ParD is a bacterial antitoxin, the protein that holds the toxin ParE in check. The site considered here lay in its C-terminal half, where two helical stretches joined by a loop present a mixture of hydrophobic and charged side chains. All structures and outcomes below were computed by structure prediction, and real binding may differ.

Target sequence: MANAEKISIALPSEMVHIIRIAVATGEYASSSEVVRDALRDWIYKNSLRQKKMSELRQLWKEAISDKTPASSMDDVLNRLENKYQVMADKADAKK

Starting design, an 85-residue minibinder: SMFELLVQALRMLKAEVQKKTRGVRSGELNKAEGEAALQQLLSASNSVSSKVEATPVTDPDLQRAASKGFRELREALQELRRAIN

This is the structural model for those sequences.
Amino acid sequence: MANAEKISIALPSEMVHIIRIAVATGEYASSSEVVRDALRDWIYKNSLRQKKMSELRQLWKEAISDKTPASSMDDVLNRLENKYQVMADKADAKK
Amino acid sequence: SMFELLVQALRMLKAEVQKKTRGVRSGELNKAEGEAALQQLLSASNSVSSKVEATPVTDPDLQRAASKGFRELREALQELRRAIN
């Protein structure tokens, strides 16, 4: 590791045992590699979550700036509920 | 996908509506503040709903999630209106 930094963590003994078995069986070269592999997945999922949250904030910002009156929203929401329920039912029937 | 993001926006809207309902019921928001919040949330609901309808979807699980999202948002807005009344 050309630029490694150390952190200290405490893990439940059951988790440590699983990690040691993975190394002992040859599935991983070391305990560090097990943790690194799991953290790569977490880092990727976390970055996707952050991007998704940013897009939601932008959509929210645009939505609250909309000046269009929302009269009859009850009817609109009821219509859309039914529309997508029917679409889902038809799609399931074709599967 | 864009559709999945918009379904999440419906859930966020529902949660925000429910938060305002609790604020009105607790007295944290007076009637005028509750009415202002309701109008803002109705406008936001219209905007997100329009974007959902404009976005193609073929996945029946997402279609069902959207249907549930619209029902729950409608119900939450009805509750907020009742709490203000």
């Amino acid at each position: 590791m050309a630029n490694a930094e150390k952190i200290s963590i405490a893990l439940p003994s059951e988790m440590v045992h699983i990690i040691r078995i993975a190394v002992a069986t040859g599935e991983y070269a070391s305990s560090s590699e097990v943790v690194r592999d799991a953290l790569r997945d977490w880092i990727y999922k976390n970055s996707l979550r952050q991007k998704k949250m940013s897009e939601l904030r932008q959509l929210w910002k645009e939505a609250i700036s909309d000046k269009t009156p929302a009269s009859s929203m009850d009817d609109v929401l009821n219509r859309l509920e039914n529309k997508y329920q029917v679409m889902a039912d038809k799609a399931d029937a074709k599967k | 996908s864009m559709f999945e993001l918009l379904v999440q926006a419906l859930r966020m809207l529902k949660a925000e509506v429910q938060k305002k309902t609790r604020g009105v019921r607790s007295g944290e928001l007076n009637k005028a503040e509750g009415e202002a919040a309701l109008q803002q949330l109705l406008s936001a609901s219209n905007s997100v709903s329009s974007k959902v309808e404009a976005t193609p979807v073929t996945d029946p699980d997402l279609q069902r999630a959207a249907s549930k999202g619209f029902r729950e948002l409608r119900e939450a807005l009805q509750e907020l209106r009742r709490a203000i009344n």

The binder's first helix lay against target L56, L59 and W60, its second ran past the D66–S71 loop toward M73, and its third followed the target helix from D74 to D92. Each round was compared with the parent, the best design up to that point.

Round 1 combined V57P and S67D. Binder V57 had rested against target Y84, while S67 had touched Y84 and hydrogen-bonded to Q85 and the E81 backbone. The predicted effect was strongly negative, and the variant could not be placed reliably. An aspartate beside target E81 may have been repelled, although the proline could also have contributed.

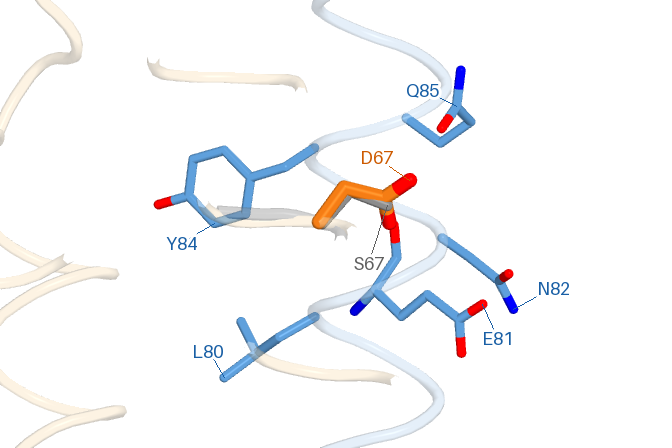
S67D near target E81, Y84 and Q85, overlaid on the parent's pose, with the old side chain gray, the new one orange and target residues blue. Here and below, any dashes link polar atoms that lie close in one sampled model; a bond that most other predictions lack is treated as absent in the text.

Round 2 made the single edit L6M, at a binder leucine that had touched target L59. Predicted binding was essentially unchanged. The methionine found no lasting partner and binder Q8 lost target L56, suggesting that these contacts mattered little.

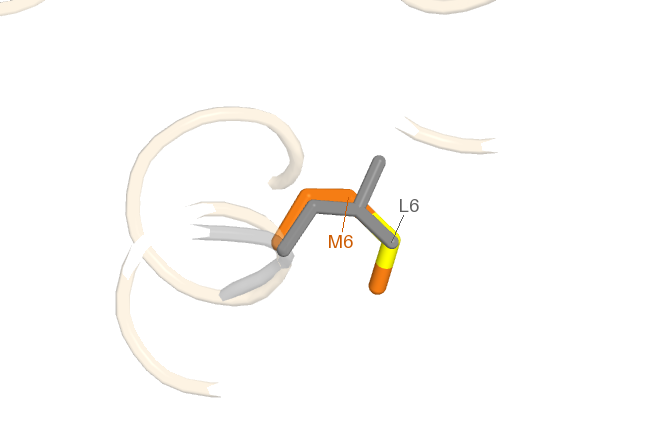
L6M, with the parent overlaid on the new pose and no target residue near enough to draw.

Round 3 paired A44I with R74A. Binder A44 had grazed target A63 and I64, whereas R74 had lain along D74, L77 and N78 and formed a salt bridge with E81. The variant was predicted to bind far more weakly, with no dependable pose. Losing the arginine's reach and charge is a plausible cause, though it was not tested alone.

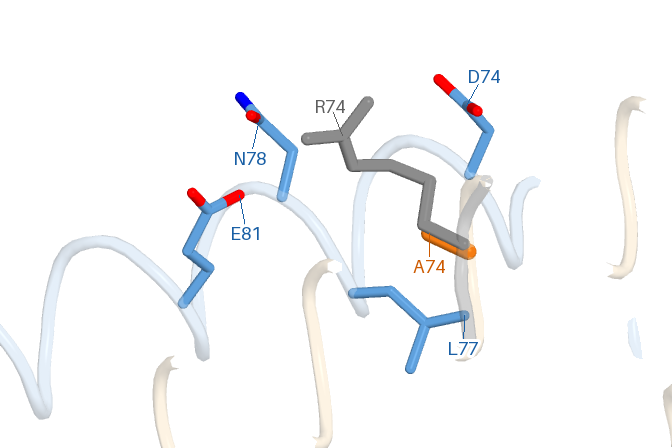
R74A overlaid on the parent's pose, with target D74, L77, N78 and E81.

Round 4 introduced S49Y and V57Y, where the binder serine had only brushed target L77 and L80 and the valine had met Y84. A large negative effect was predicted, and the complex was left uncertain. One or both rings may have been too bulky for the space against the target helix.

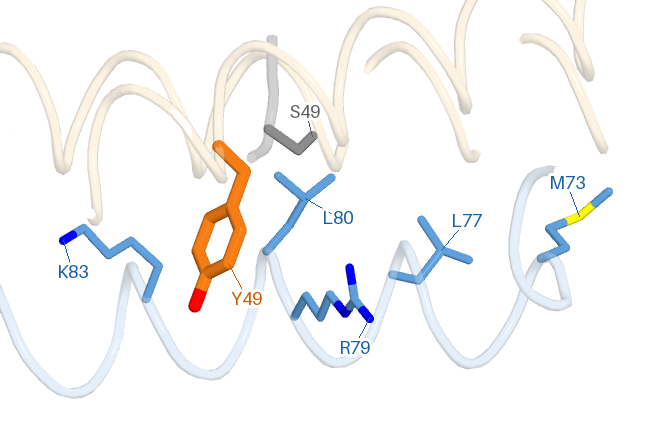
S49Y among target M73, L77, R79, L80 and K83.

Round 5 brought together L13H, S67T, F70M and Q78L. Binder L13 had contacted target W60, S67 had sat by E81, Y84 and Q85, F70 had nestled among L77, L80, E81 and Y84, and Q78 had hydrogen-bonded to D74. The design was predicted to bind more weakly. With no trustworthy pose and edits spread across the interface, the cause could not be located.

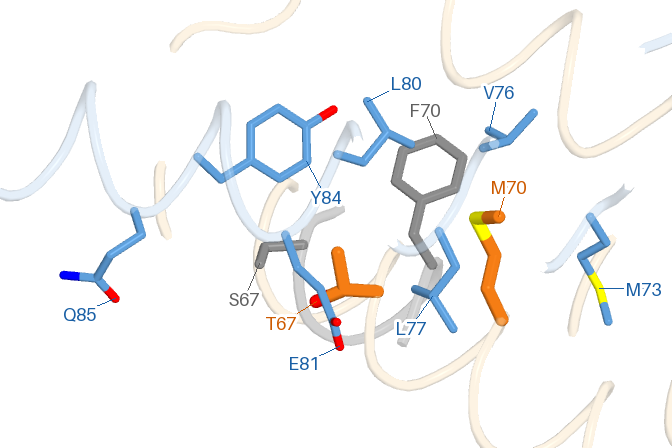
F70M and S67T beside target L77, L80, E81, Y84 and Q85.

In round 6 the edits were F3N, E16F, A44H and R71M. In the parent, binder F3 touched target Y84, E16 touched W60, A44 lay near A63 and I64, and R71 paired with E81. The predicted effect was markedly negative, and no clear binding mode emerged. Removing an aromatic contact and a salt bridge together may have been too costly.

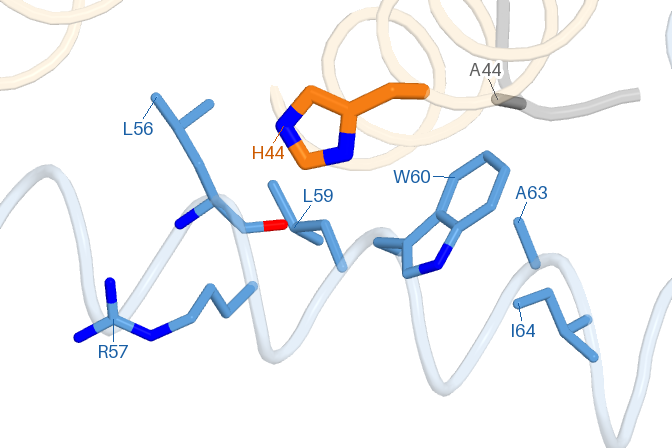
A44H with target L56, L59, W60, A63 and I64.

Round 7 tested L5I, F70L, R74P and Q78S. Binder L5 had met target E55, L56 and L59, while the other three had lined the target helix from D74 to Y84. Much weaker binding was predicted, without a settled pose. Proline lacks the backbone hydrogen that a helix needs, so R74P may have distorted the third helix just as its neighbors were shortened.

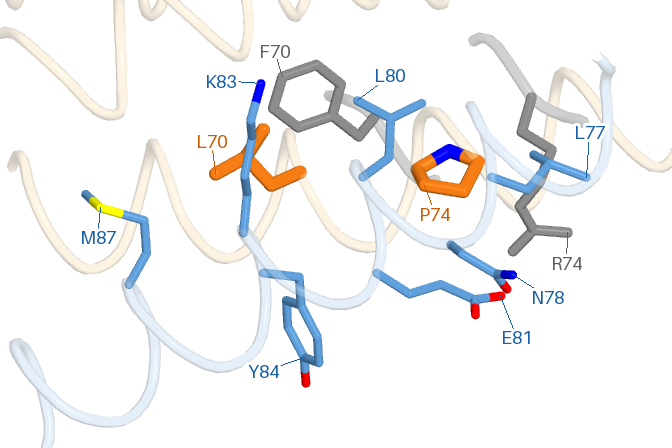
F70L and R74P facing target L77, N78, L80, E81 and Y84.

Round 8 changed only the binder phenylalanine seated among target L77, L80, E81 and Y84, through F70N. The predicted effect was strongly negative, and the binder no longer docked convincingly. This isolated edit suggested that the largely hydrophobic patch needs the broad cover of a ring, which a small polar amide cannot supply.

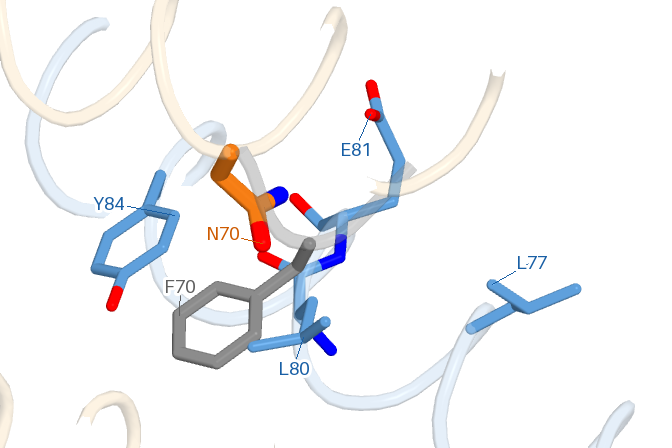
F70N with target L77, L80, E81 and Y84.

Round 9 combined A44L and E53K. Binder A44 had been at the fringe of target A63 and I64, and E53 had touched L80 and formed salt bridges with R79 and K83. The net predicted effect was neutral, and the parent was retained. Binder L44 reached target L56 and W60, while K53 kept L80 but lost the salt bridges. Either the new packing offset that loss or the bridges contributed little.

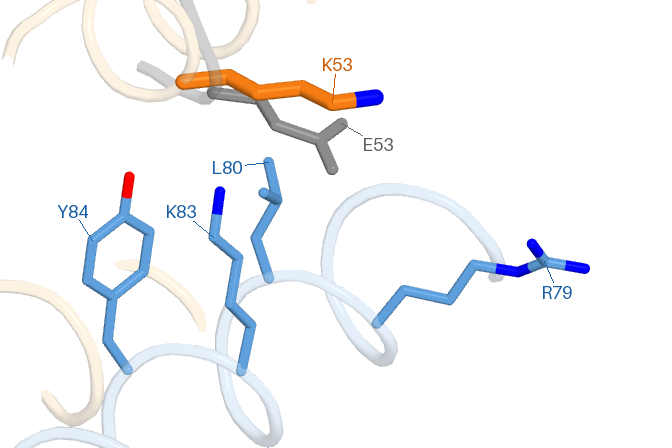
E53K near target R79, L80, K83 and Y84.

Round 10 introduced Q63M and Q78R. Binder Q63 had contacted target Y84, M87 and A88, with a hydrogen bond to the A88 backbone, and Q78 had hydrogen-bonded to D74. The variant was predicted to bind more tightly and became the parent. Binder M63 lay against target M87 and A88, and R78 formed a salt bridge with D74. A nonpolar chain on a nonpolar surface and a positive charge facing an acid both make chemical sense, but their shares could not be separated.

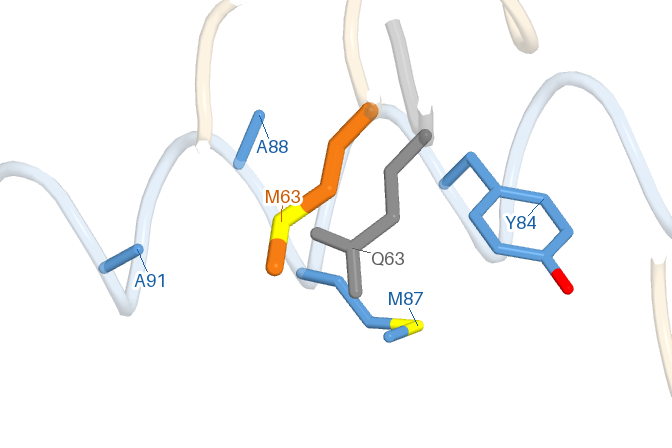
Q63M with target Y84, M87, A88 and A91.

Round 11 made the edits L42E and N46Y. Binder L42 had covered target T68, A70 and M73, and N46 had also touched M73. The predicted effect was negative. Binder E42 retained only M73, while Y46 reached P69 and M73. Thinner coverage of the target loop, or an added acid in the region of target D66 and D74, may explain the decline.

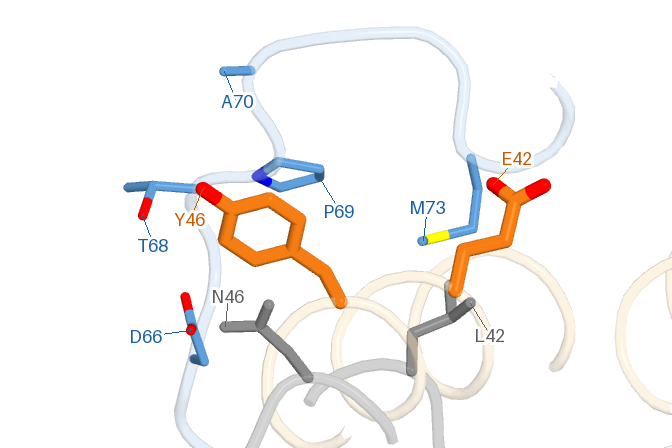
L42E and N46Y beside target D66, T68, P69, A70 and M73.

Round 12 comprised A9Y, E16Y, E53M and L73Y. Binder A9 had scarcely reached target L56, E16 had no stable partner in this parent, E53 had bridged to R79 and K83, and L73 had touched L77. Weaker binding was predicted, even though binder Y9 spread over target L56, L59 and W60, Y16 met W60 and Y73 kept L77. The salt bridges disappeared, as did hydrogen bonds from binder Q39 and S43 to the target backbone. Similar losses were tolerated in other rounds, so the contacts did not fully explain this result.

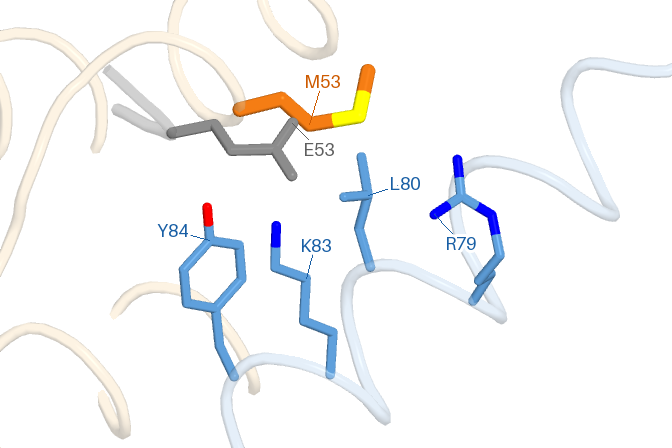
E53M near target R79, L80, K83 and Y84.

Round 13 returned to the binder alanine at the edge of target L56 with A9L alone. The predicted effect was positive, and the edit was carried forward. Binder L9 packed against target L59 and W60, and M12 and E16 also engaged W60, although Q39 and S43 each lost a hydrogen bond to the target backbone. Leucine probably filled hydrophobic space that alanine had left open. Tyrosine had reached the same patch, but its own effect was obscured by the accompanying edits.

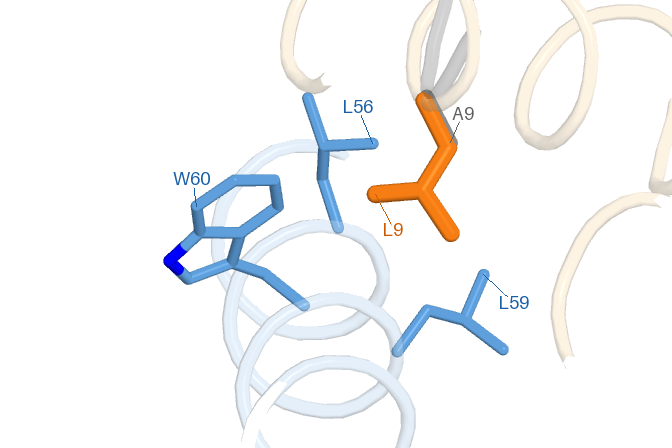
A9L with target L56, L59 and W60, the parent overlaid on the new pose.

Round 14 combined L42K, S47N, D61N and E79A. Binder L42 had touched target A70 and M73, S47 had hydrogen-bonded to D66, and neither D61 nor E79 had a persistent contact. This design was predicted to bind more tightly, and all four edits passed into the parent. Binder K42 extended across target A70, S71 and M73, and N47 added A63 while keeping the bond to D66. Positions 61 and 79 stayed clear of the target. Fuller coverage of the loop may have helped, as may a more positive binder facing several target acids.

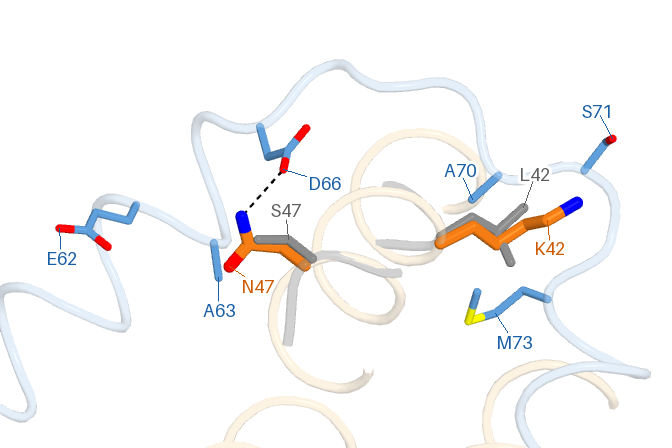
L42K and S47N with target A63, D66, A70, S71 and M73.

Round 15 tested N46L, V48F, F70V and R78N. Binder N46 had contacted target A70 and M73, V48 had skimmed A63, F70 had occupied the patch from L77 to Y84, and R78 had paired with D74. The predicted effect was heavily negative. Binder V70 fell short of target Y84, N78 gave up the salt bridge, L46 traded M73 for V76, and F48 found no partner. The shrinkage at position 70 was a likely contributor, in keeping with round 8.

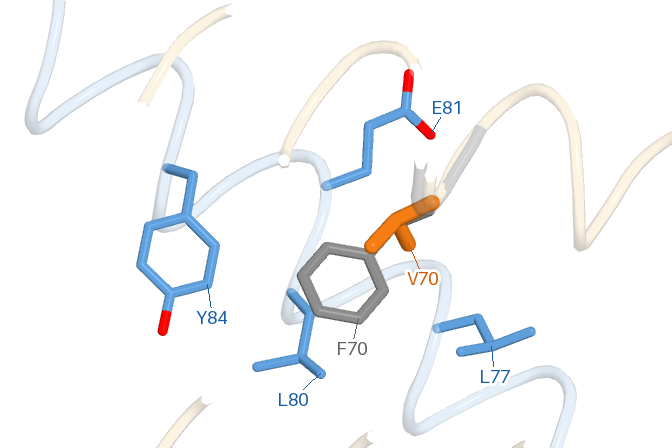
F70V with target L77, L80, E81 and Y84.

Round 16 introduced S43A, N47V, R64L and R78Y. Binder S43 and N47 had hydrogen-bonded to the target T68 backbone and D66, respectively, and R64 and R78 had formed salt bridges with D92 and D74. The variant was predicted to bind much more weakly. All these polar links vanished, though binder V47 still touched target A63 and D66, and L64 met A88. Nonpolar contact apparently could not replace them.

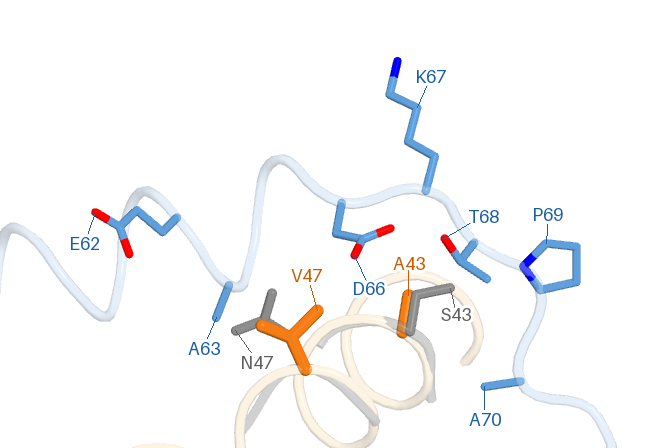
N47V and S43A near target A63, D66, K67, T68 and A70.

Round 17 examined L13H by itself, at a binder leucine lying against target W60. Its predicted effect was negative. The histidine still touched W60, while binder A44 lost target I64 and L5 gained L59. The more polar imidazole was probably a poorer partner for the tryptophan, which may also account for part of the decline in round 5.

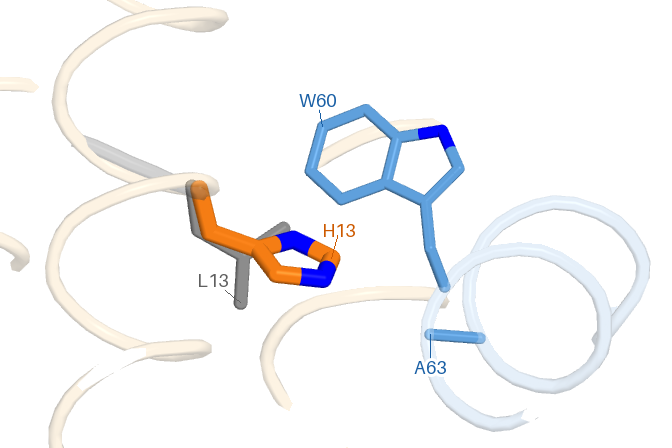
L13H with target W60 and A63.

Round 18 combined Q40M, N46E, E53D and R71P. Binder Q40 had hydrogen-bonded to the target I64 backbone, N46 had touched A70 and M73, E53 had paired with R79 and K83, and R71 with E81. Far weaker binding was predicted. Binder D53 preserved its salt bridges, but M40 lost the hydrogen bond, E46 sat close to the like charge of target D66, and P71 gave up the bridge to E81. Charge repulsion and a proline within the third helix were both plausible causes.

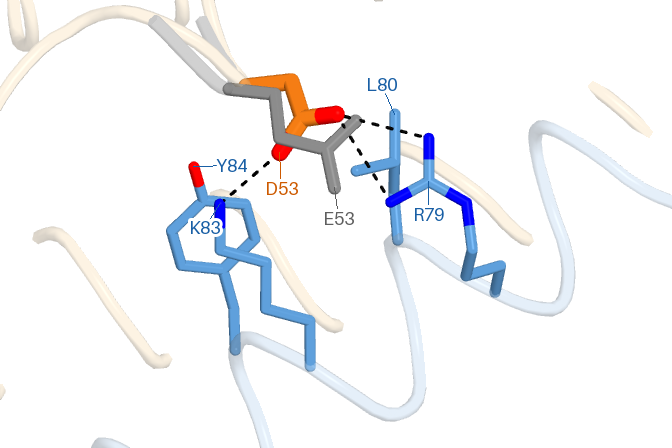
E53D with target R79, L80, K83 and Y84.

The best design overall came from round 14 and carried A9L, L42K, S47N, D61N, Q63M, Q78R and E79A. It was predicted to bind far more tightly than the starting design, with a confidently modelled interface.

Final design: SMFELLVQLLRMLKAEVQKKTRGVRSGELNKAEGEAALQQLKSASNNVSSKVEATPVTDPNLMRAASKGFRELREALRALRRAIN

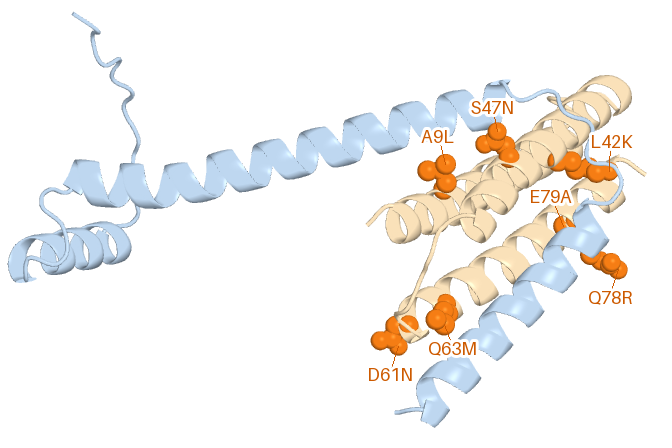
The final complex, with the target pale blue, the binder pale orange and side chains differing from the start shown as orange spheres.

Taken together, the predictions favored hydrophobic cover at two target patches. Binder F70 served the one formed by target L77, L80 and Y84, and every variant that replaced it fared worse. Leucines at binder positions 9 and 13 served the one formed by target L56, L59 and W60. Single edits supported these three positions, whereas the remaining preferences were inferred from combinations.

Around those patches, the predictions favored methionine at binder position 63 against target M87 and A88, and arginines at 64, 71, 74 and 78 facing target D92, E81 and D74. Along the target loop they favored lysine at binder position 42 and neutral hydrogen-bonding side chains at 40, 43 and 47. They disfavored a smaller or polar residue at binder position 70, histidine at 13, added acids at 42, 46 or 67, prolines in the third helix, and the wholesale exchange of polar links for nonpolar contact.